# Design review: a minibinder against a DUF4377 protein

The site on this DUF4377 domain-containing protein from Pseudomaricurvus sp. HS19 poses a mixed chemical problem. Loops rich in glycine, alanine and proline offer backbone groups and small nonpolar surfaces, while aromatic, aliphatic and polar side chains lie alongside them. An 88-residue minibinder has to meet both kinds of surface with its strands and a loop.

Target sequence: MPEKTIPERTVTDNIMEVTVGPARVDCVGVGPMKCLVVDGKTFYQKIDGFTFEEGFDYRLKIRQVQVYTAETAPADAGLYRYQLVELISKTPAAE

Starting binder sequence: GPDYEIERIETVEDGDLRLELILYRLNTDDPDDRYVIVRVYTPDGNVYTLYPVKDEDGNWELEPRDLVDIDDIKDEILEVVQNFDFDQ

Modelled complex:
């Protein structure tokens, strides 16, 4: 068969710059967890390829990738995942 | 497998939104290890997962799982969350 299947994912990539704060905070998803603080807000996911080190203020370029549709998303999941594109800066926090 | 079970899903239609309030029970010895997630379906086909949290004044707020903006719909959703009964 000469036809390759079209990739099943319909990916809408959104590139954004964000800050990441120097410490995780307590948060509650499906139960208690530790969350990054992204753009000053509790962020319940991971950023793939990002190695978090406490004590630093970060500025990152990240890609928001849609991985589920409304029909395919598990009940406890969002539609997106996040990937590091570029570590723009990593600066010791002023404390 | 996950260390939780879905205990109950309550579906609420509110205007153009469909909401699922999903009660999770963690598989622990504490029967009060129960948490709720709100899943919202918008008429344009978006689905958001929201975590209800209480602020310092005891009022409910919603924290989205993803980097999305829910300001236009969150007051409507909060009204539903405020009436959710954990003890069913």
């Amino acid at each position: 068969m000469p036809e390759k299947t079209i990739p099943e994912r319909t990916v809408t990539d959104n590139i954004m710059e964000v800050t990441v704060g120097p410490a995780r905070v307590d948060c509650v998803g499906v139960g208690p967890m530790k969350c990054l603080v992204v753009d000053g807000k509790t962020f319940y996911q991971k950023i793939d390829g990002f190695t978090f080190e406490e004590g630093f203020d970060y500025r990152l370029k990240i890609r928001q990738v849609q991985v589920y549709t409304a029909e395919t998303a598990p009940a406890d999941a969002g539609l997106y995942r996040y990937q590091l594109v570029e570590l723009i800066s990593k600066t010791p926090a002023a404390e | 497998g996950p260390d939780y079970e879905i205990e109950r899903i309550e579906t609420v239609e509110d205007g153009d939104l469909r909401l699922e309030l999903i009660l999770y029970r963690l598989n622990t010895d504490d029967p009060d290890d129960r948490y709720v997630i709100v899943r919202v379906y918008t008429p344009d086909g978006n689905v958001y997962t929201l975590y209800p949290v209480k602020d310092e004044d005891g009022n409910w707020e919603l924290e989205p799982r993803d980097l999305v903006d829910i300001d236009d719909i969150k007051d409507e959703i909060l009204e539903v969350v405020q009436n959710f009964d954990f003890d069913q």

All structures and outcomes here are predicted, and none rests on a binding measurement. Every substitution is in the binder, and each variant is built on and compared with the baseline, the best design up to that point.

## 1. R39G and Y51F

Binder Arg39, on strand 3, hydrogen-bonds to the backbone of target Pro74 and touches Ala75. Binder Tyr51, on strand 4, lies against target Gly29 and Tyr44. Applied to this binder, R39G with Y51F is predicted to be detrimental to binding.

No reliable complex emerges. Glycine removes the side chain that reaches the target backbone and is also a poor strand former, so R39G is a plausible cause, though it is not tested alone.

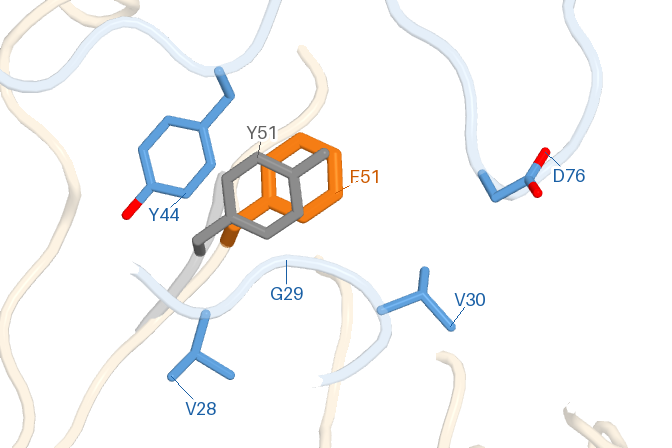
Y51F overlaid on the baseline pose near target Gly29, Val30 and Tyr44, with the old side chain gray, the new one orange and target residues blue. Throughout, dashed lines are the polar contacts of just the one model drawn; only those that persist from model to model count as bonds in the text.

## 2. Y4M, R39L and D66W

Binder Tyr4, on strand 1, touches target Val30 and hydrogen-bonds to Asp76, while binder Arg39 holds the Pro74 backbone. In the binder's loop, Asp66 hydrogen-bonds to target Gln45 and Tyr82 and rests on Tyr80. What Y4M, R39L and D66W do to predicted binding is weaken it.

The binder's placement is uncertain. Each substitution trades a hydrogen-bonding side chain for a more hydrophobic one, which may leave polar target groups without partners.

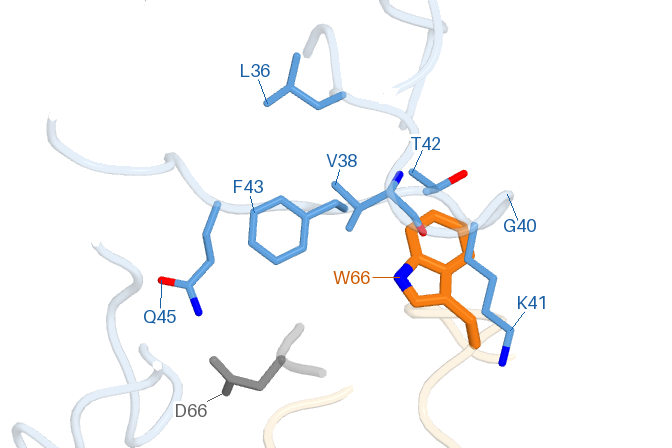
D66W overlaid on the baseline pose, with target Thr42, Phe43 and Gln45.

## 3. R39A and L67F

R39A shortens the binder arginine beside target Pro74 and Ala75. L67F enlarges a loop leucine that sits against target Phe43 and Tyr82. In the prediction, the change seems to hurt.

There is no dependable pose to inspect. Glycine, leucine and alanine at position 39 all appear in weaker variants, which suggests that the arginine's reach and hydrogen bonding matter, although each comes with other substitutions.

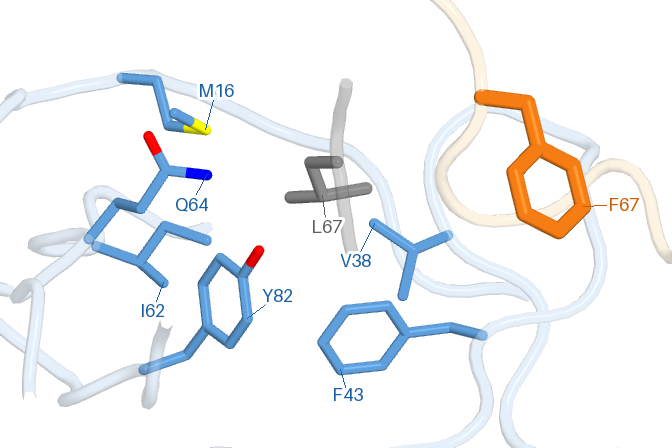
L67F overlaid on the baseline pose among target Met16, Val38, Phe43 and Tyr82.

## 4. I22D and L26F

On binder strand 2, Ile22 contacts target Ala75, and Leu26 only grazes target Val30, Gly31 and Pro32. The binder with I22D and L26F is a weaker predicted hit than the baseline.

Its contacts cannot be assigned with confidence. Aspartate may pay to shed water beside an alanine methyl group and may weaken the strand; the larger phenylalanine could also fit poorly.

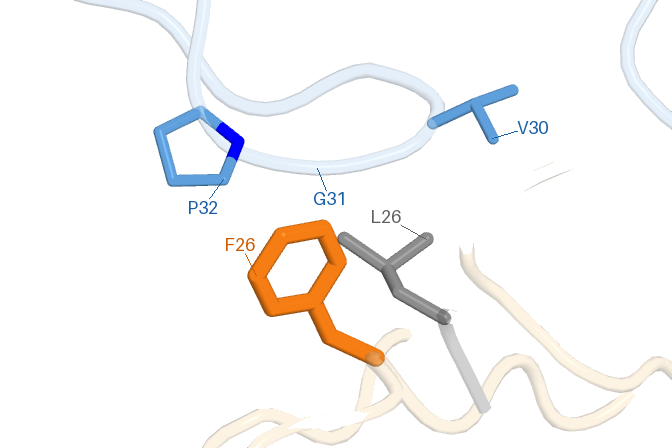
L26F beside target Val30, Gly31 and Pro32.

## 5. Y35N and T49M

Binder Tyr35, on strand 3, covers target Val28, Gly31 and Pro32. Binder Thr49, on strand 4, hydrogen-bonds to the backbone of target Ala77. After Y35N and T49M, the binder is expected to bind tighter, and both substitutions enter the baseline.

Asn35 hydrogen-bonds to the backbone of target Val30. Met49 lies across target Asp76 and Ala77, while binder Arg65 loses its packing against Ala77. The positions swap packing and hydrogen bonding in opposite directions. Flexible methionine may suit the contour of the target loop, but either substitution could supply the gain.

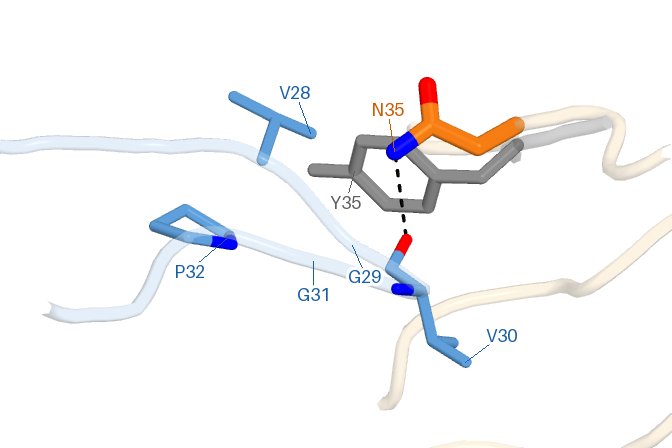
Y35N beside the target stretch from Val28 to Pro32.

## 6. G1S, Y51F and R65I

Binder Gly1 has no lasting target contact, and Tyr51 rests on target Gly29 and Tyr44. Arg65, in the binder's loop, touches target Gln45 and hydrogen-bonds to the Asp76 backbone. Grafting G1S, Y51F and R65I onto the baseline greatly improves its modelled grip, and all three are carried forward.

Ser1 stays off the interface, and Phe51 keeps the tyrosine's partners. Ile65 contacts target Gln45 and Ala77 and hydrogen-bonds to Gln45 through its backbone. New hydrogen bonds join binder Asp66 to the target Leu79 backbone and the binder Leu67 backbone to target Gln64, although Arg39 loses its bond to target Ala77. Branched isoleucine may seat the whole loop better, but its share is not isolated. Y51F, also present in variant 1, is evidently compatible with a gain.

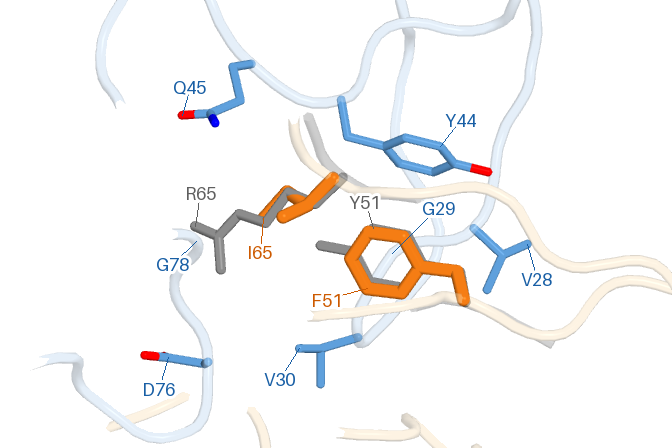
R65I and Y51F with target Gly29, Tyr44, Gln45 and Asp76.

## 7. I37L and E63M

Binder Ile37, on strand 3, touches target Val30. Binder Glu63, on strand 5, lies against target Tyr44 and hydrogen-bonds to it. Applied together, I37L and E63M are predicted to be detrimental to binding.

Leu37 meets target Asp76 instead, and Met63 retains the packing without the hydrogen bond. Among other shifts, binder Phe51 gains contact with target Val30 and Asp66 loses its bond to target Leu79. Removing a good acceptor beside the Tyr44 hydroxyl is one likely cost.

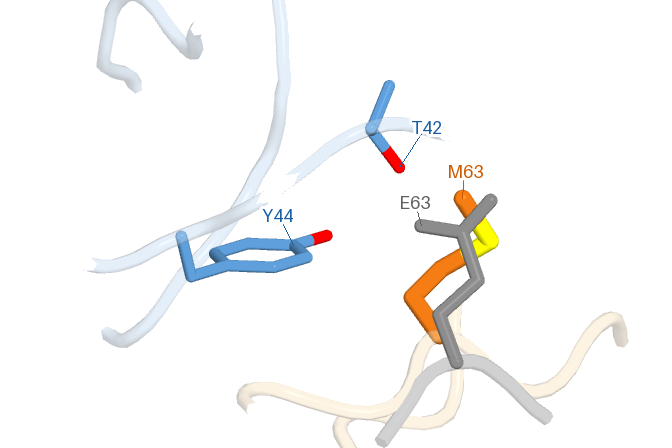
E63M beside target Thr42 and Tyr44.

## 8. N35A, M49R and L67M

Binder Asn35 bonds to the backbone of target Gly29 and Val30, and Met49 covers target Asp76 and Ala77. Binder Leu67 nestles among target Met16, Phe43 and Tyr82, its backbone bonded to Gln64 and Tyr82. What N35A, M49R and L67M do to computed binding is weaken it sharply.

Ala35 merely rests against Val30, and Met67 loses the Gln64 bond. Arg49 bonds to the backbone of target Ala73, Pro74 and Ala77, while binder Arg39 lets go of Ala73 and Pro74. The arginines may be competing for the same carbonyls, so the new bonds largely replace existing ones.

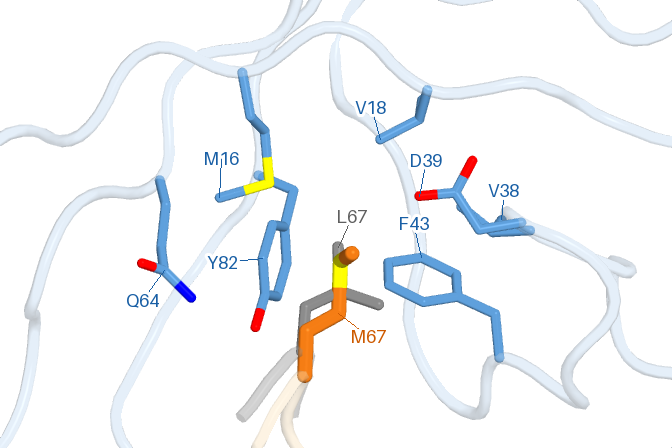
L67M among target Met16, Phe43, Gln64 and Tyr82.

## 9. I37L and V47F

Binder Ile37 contacts target Val30, and Val47, on binder strand 4, meets target Ala70 and Leu79. The I37L and V47F change seems to hurt predicted binding.

Phe47 keeps those partners and adds target Thr69, but Leu37 only brushes target Ala75 and Asp76, and binder Met49 loses Asp76. Both Leu37 variants give up that position's Val30 contact and fare worse. Leucine's shape may be unsuitable here, though neither variant isolates it.

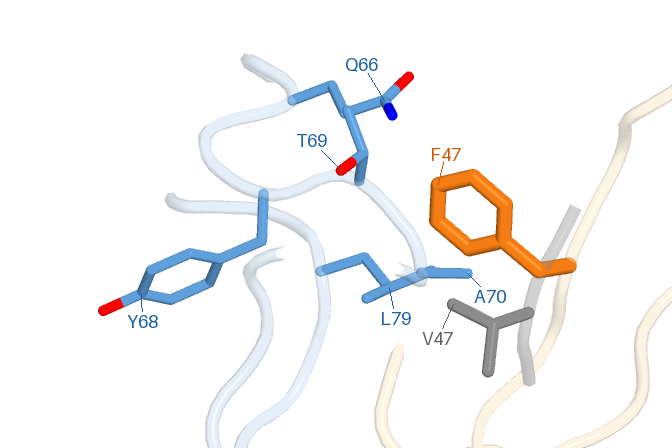
V47F near target Thr69, Ala70 and Leu79.

## 10. E63P, D66Y and L67F

Binder Glu63 bonds to target Tyr44, and binder Asp66 to target Gln45, Tyr82 and the Leu79 backbone. Leu67 occupies the nonpolar patch around target Phe43. The binder with E63P, D66Y and L67F is a far weaker predicted hit than the baseline.

No convincing bound arrangement appears. Proline may distort strand 5, and the added rings may crowd a closely fitted loop.

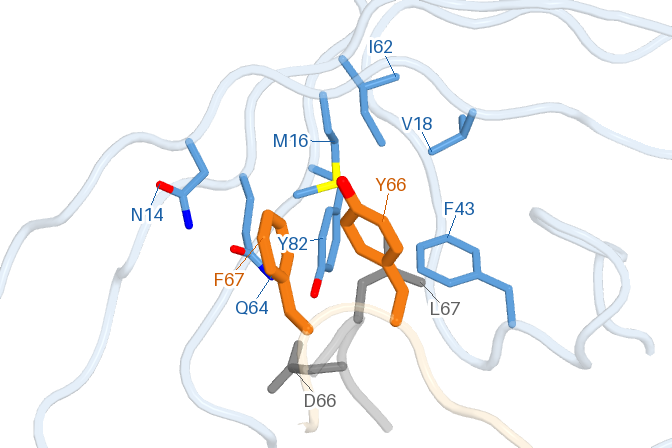
D66Y and L67F overlaid on the baseline pose, with target Met16, Phe43, Gln64 and Tyr82.

## 11. L26F and L67N

Binder Leu26 now contacts target Val30 and Gly31, while Leu67 meets target Met16, Phe43 and Tyr82. After L26F and L67N, the binder is expected to bind much more loosely.

The pose is unresolved. Asparagine is close to leucine in size but would bring a polar amide into a hydrophobic patch. L26F, shared with variant 4, may also contribute.

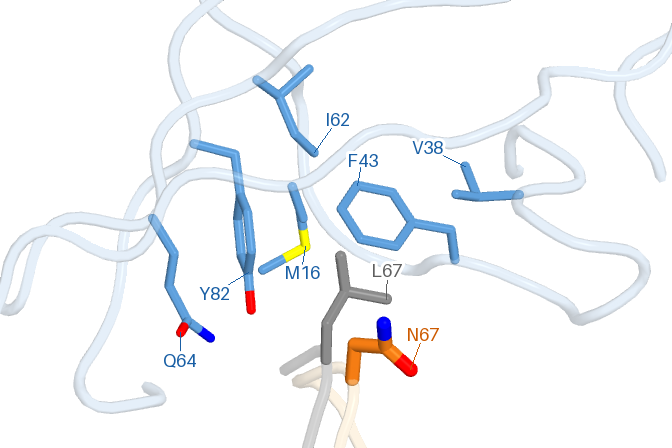
L67N among target Met16, Val38, Phe43 and Tyr82.

## 12. N35T and F51D

Binder Asn35 bonds to the backbone of target Gly29 and Val30, and Phe51 lies against target Gly29 and Tyr44. Grafting N35T and F51D onto the baseline greatly loosens its modelled grip.

Thr35 only skims target Val28 through Gly31. Asp51 touches and hydrogen-bonds to Tyr44 but leaves Gly29, and binder Met49 and Ile65 also lose some packing. The new bond probably cannot repay the lost aromatic surface and the cost of partly burying a charge.

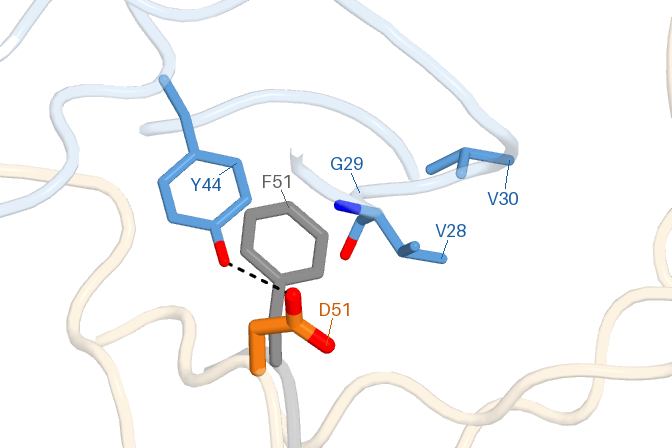
F51D with target Val28, Gly29, Val30 and Tyr44.

## 13. N35Y and I37A

These positions are neighbours on one face of binder strand 3. Asn35 bonds to the target backbone at Gly29 and Val30, and Ile37 touches Val30. Applied to this binder, N35Y with I37A is predicted to be highly beneficial, and the pair joins the baseline.

The restored Tyr35 spreads over target Val28, Val30, Gly31 and Pro32, while Ala37 makes no persistent contact. Binder Tyr24 gains a bond to the target Ala75 backbone, Arg39 exchanges target Ala73 for Ala77, and Leu67 reaches target Val38. Since variant 5 improves while removing this tyrosine, its value may depend on its surroundings. Alanine could leave room for the ring and target loop to settle together, as isoleucine or leucine might not.

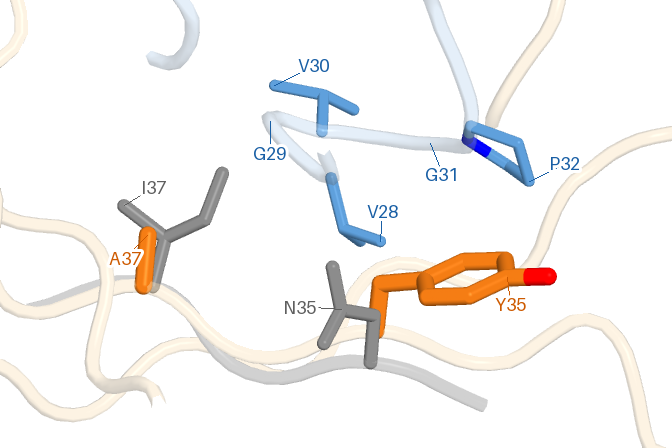
N35Y and I37A beside target Val28 through Pro32.

## 14. N27K, D72P and I77V

Binder Asn27 and Asp72 lie in loops and Ile77 in the helix, none in sustained contact with the target. What N27K, D72P and I77V do to predicted binding is leave it about as is, so the baseline stands.

The new residues also stay clear of the target, consistent with the neutral result.

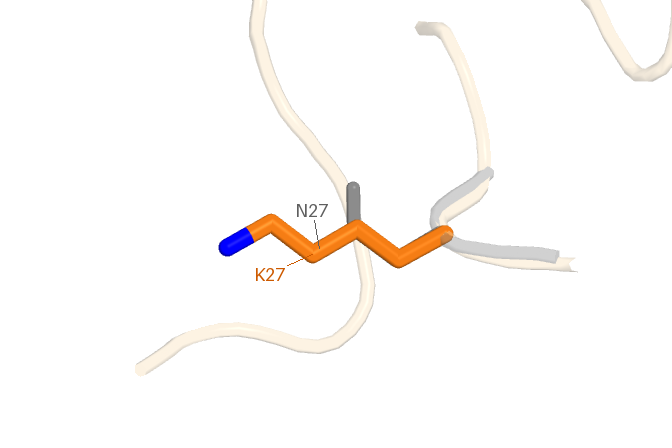
N27K, with no target residue near enough to be drawn.

## 15. I6P, Y41W and D66E

Binder Ile6, on strand 1, grazes target Ala75, and Tyr41, on strand 3, grazes target Ala70. Binder Asp66 bonds to target Gln45, Leu79 and Tyr82. The I6P, Y41W and D66E change seems to hurt predicted binding badly.

The binder cannot be placed reliably. Glutamate keeps the charge but may overshoot the aspartate's partners. A proline within a strand or the bulk of tryptophan could equally be responsible.

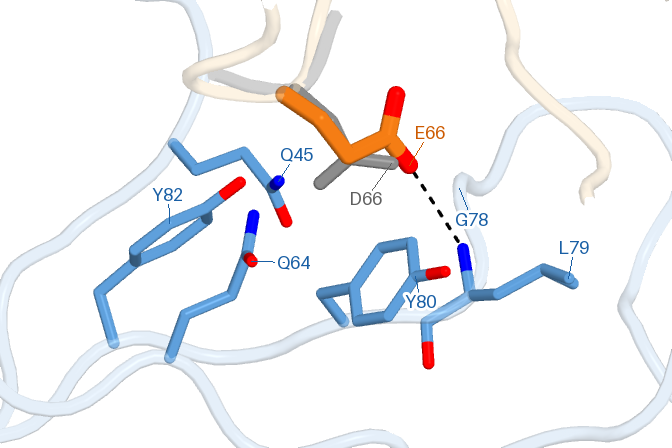
D66E among target Gln45, Leu79, Tyr80 and Tyr82.

## 16. E5V and V12I

Glu5 and Val12, on binder strand 1, make no stable contact with the target. The binder with E5V and V12I is a far weaker predicted hit than the baseline.

Neither new residue engages the target, and the contacts do not explain the loss.

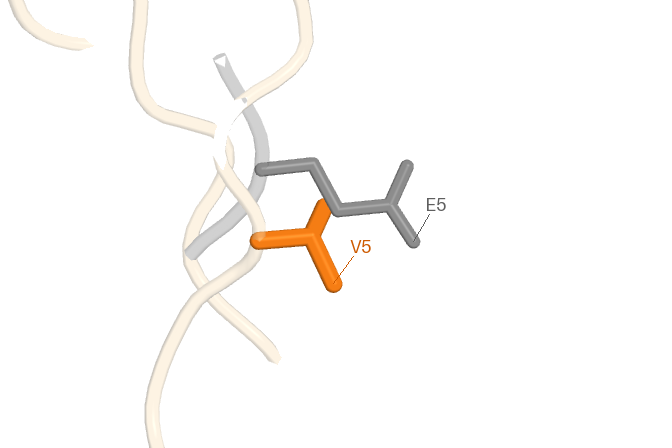
E5V, with no target residue close enough to appear.

## The best design

Variant 13 is the best overall, with a confidently modelled interface and far better predicted binding than the start. It carries G1S, I37A, T49M, Y51F and R65I, with position 35 back at its original tyrosine.

Final binder sequence: SPDYEIERIETVEDGDLRLELILYRLNTDDPDDRYVAVRVYTPDGNVYMLFPVKDEDGNWELEPIDLVDIDDIKDEILEVVQNFDFDQ

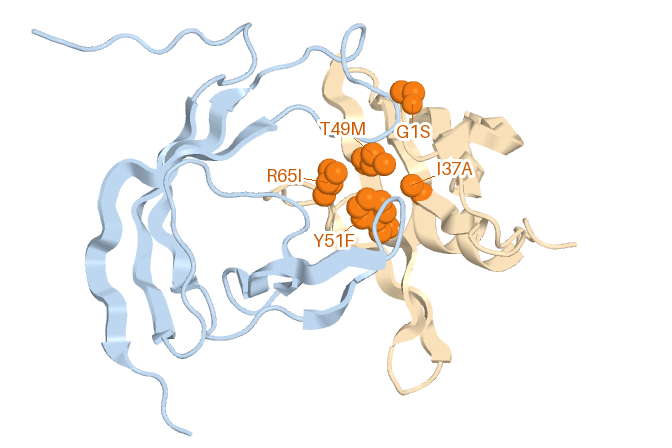
The whole final complex, with the target pale blue, the binder pale orange and side chains that differ from the start as orange spheres.

## What this target wants from a binder

The predictions favor a binder loop of Ile65, Asp66 and Leu67. It supplies a branched nonpolar group beside target Gln45 and Ala77, a short carboxylate for Gln45, Tyr82 and the Leu79 backbone, and an aliphatic side chain for Met16, Val38, Phe43 and Tyr82. Target Tyr44 is well served by the ring of binder Phe51 and the carboxylate of Glu63.

Along target Val28 to Pro32, the favored arrangement is binder Tyr35 beside a small Ala37, with Tyr4, Tyr24 and Leu26 also meeting target Val30. The target loop from Ala70 to Leu79 appears to want binder Arg39 for its backbone carbonyls and nonpolar packing from Val47 and Met49.

The predictions argue against replacing binder Arg39, Glu63, Asp66 or Leu67. They also disfavor charge at positions 22, 49 and 51, phenylalanine at 26 and 47, leucine at 37, and proline within strands. Because every variant combines substitutions, each of these preferences remains an inference.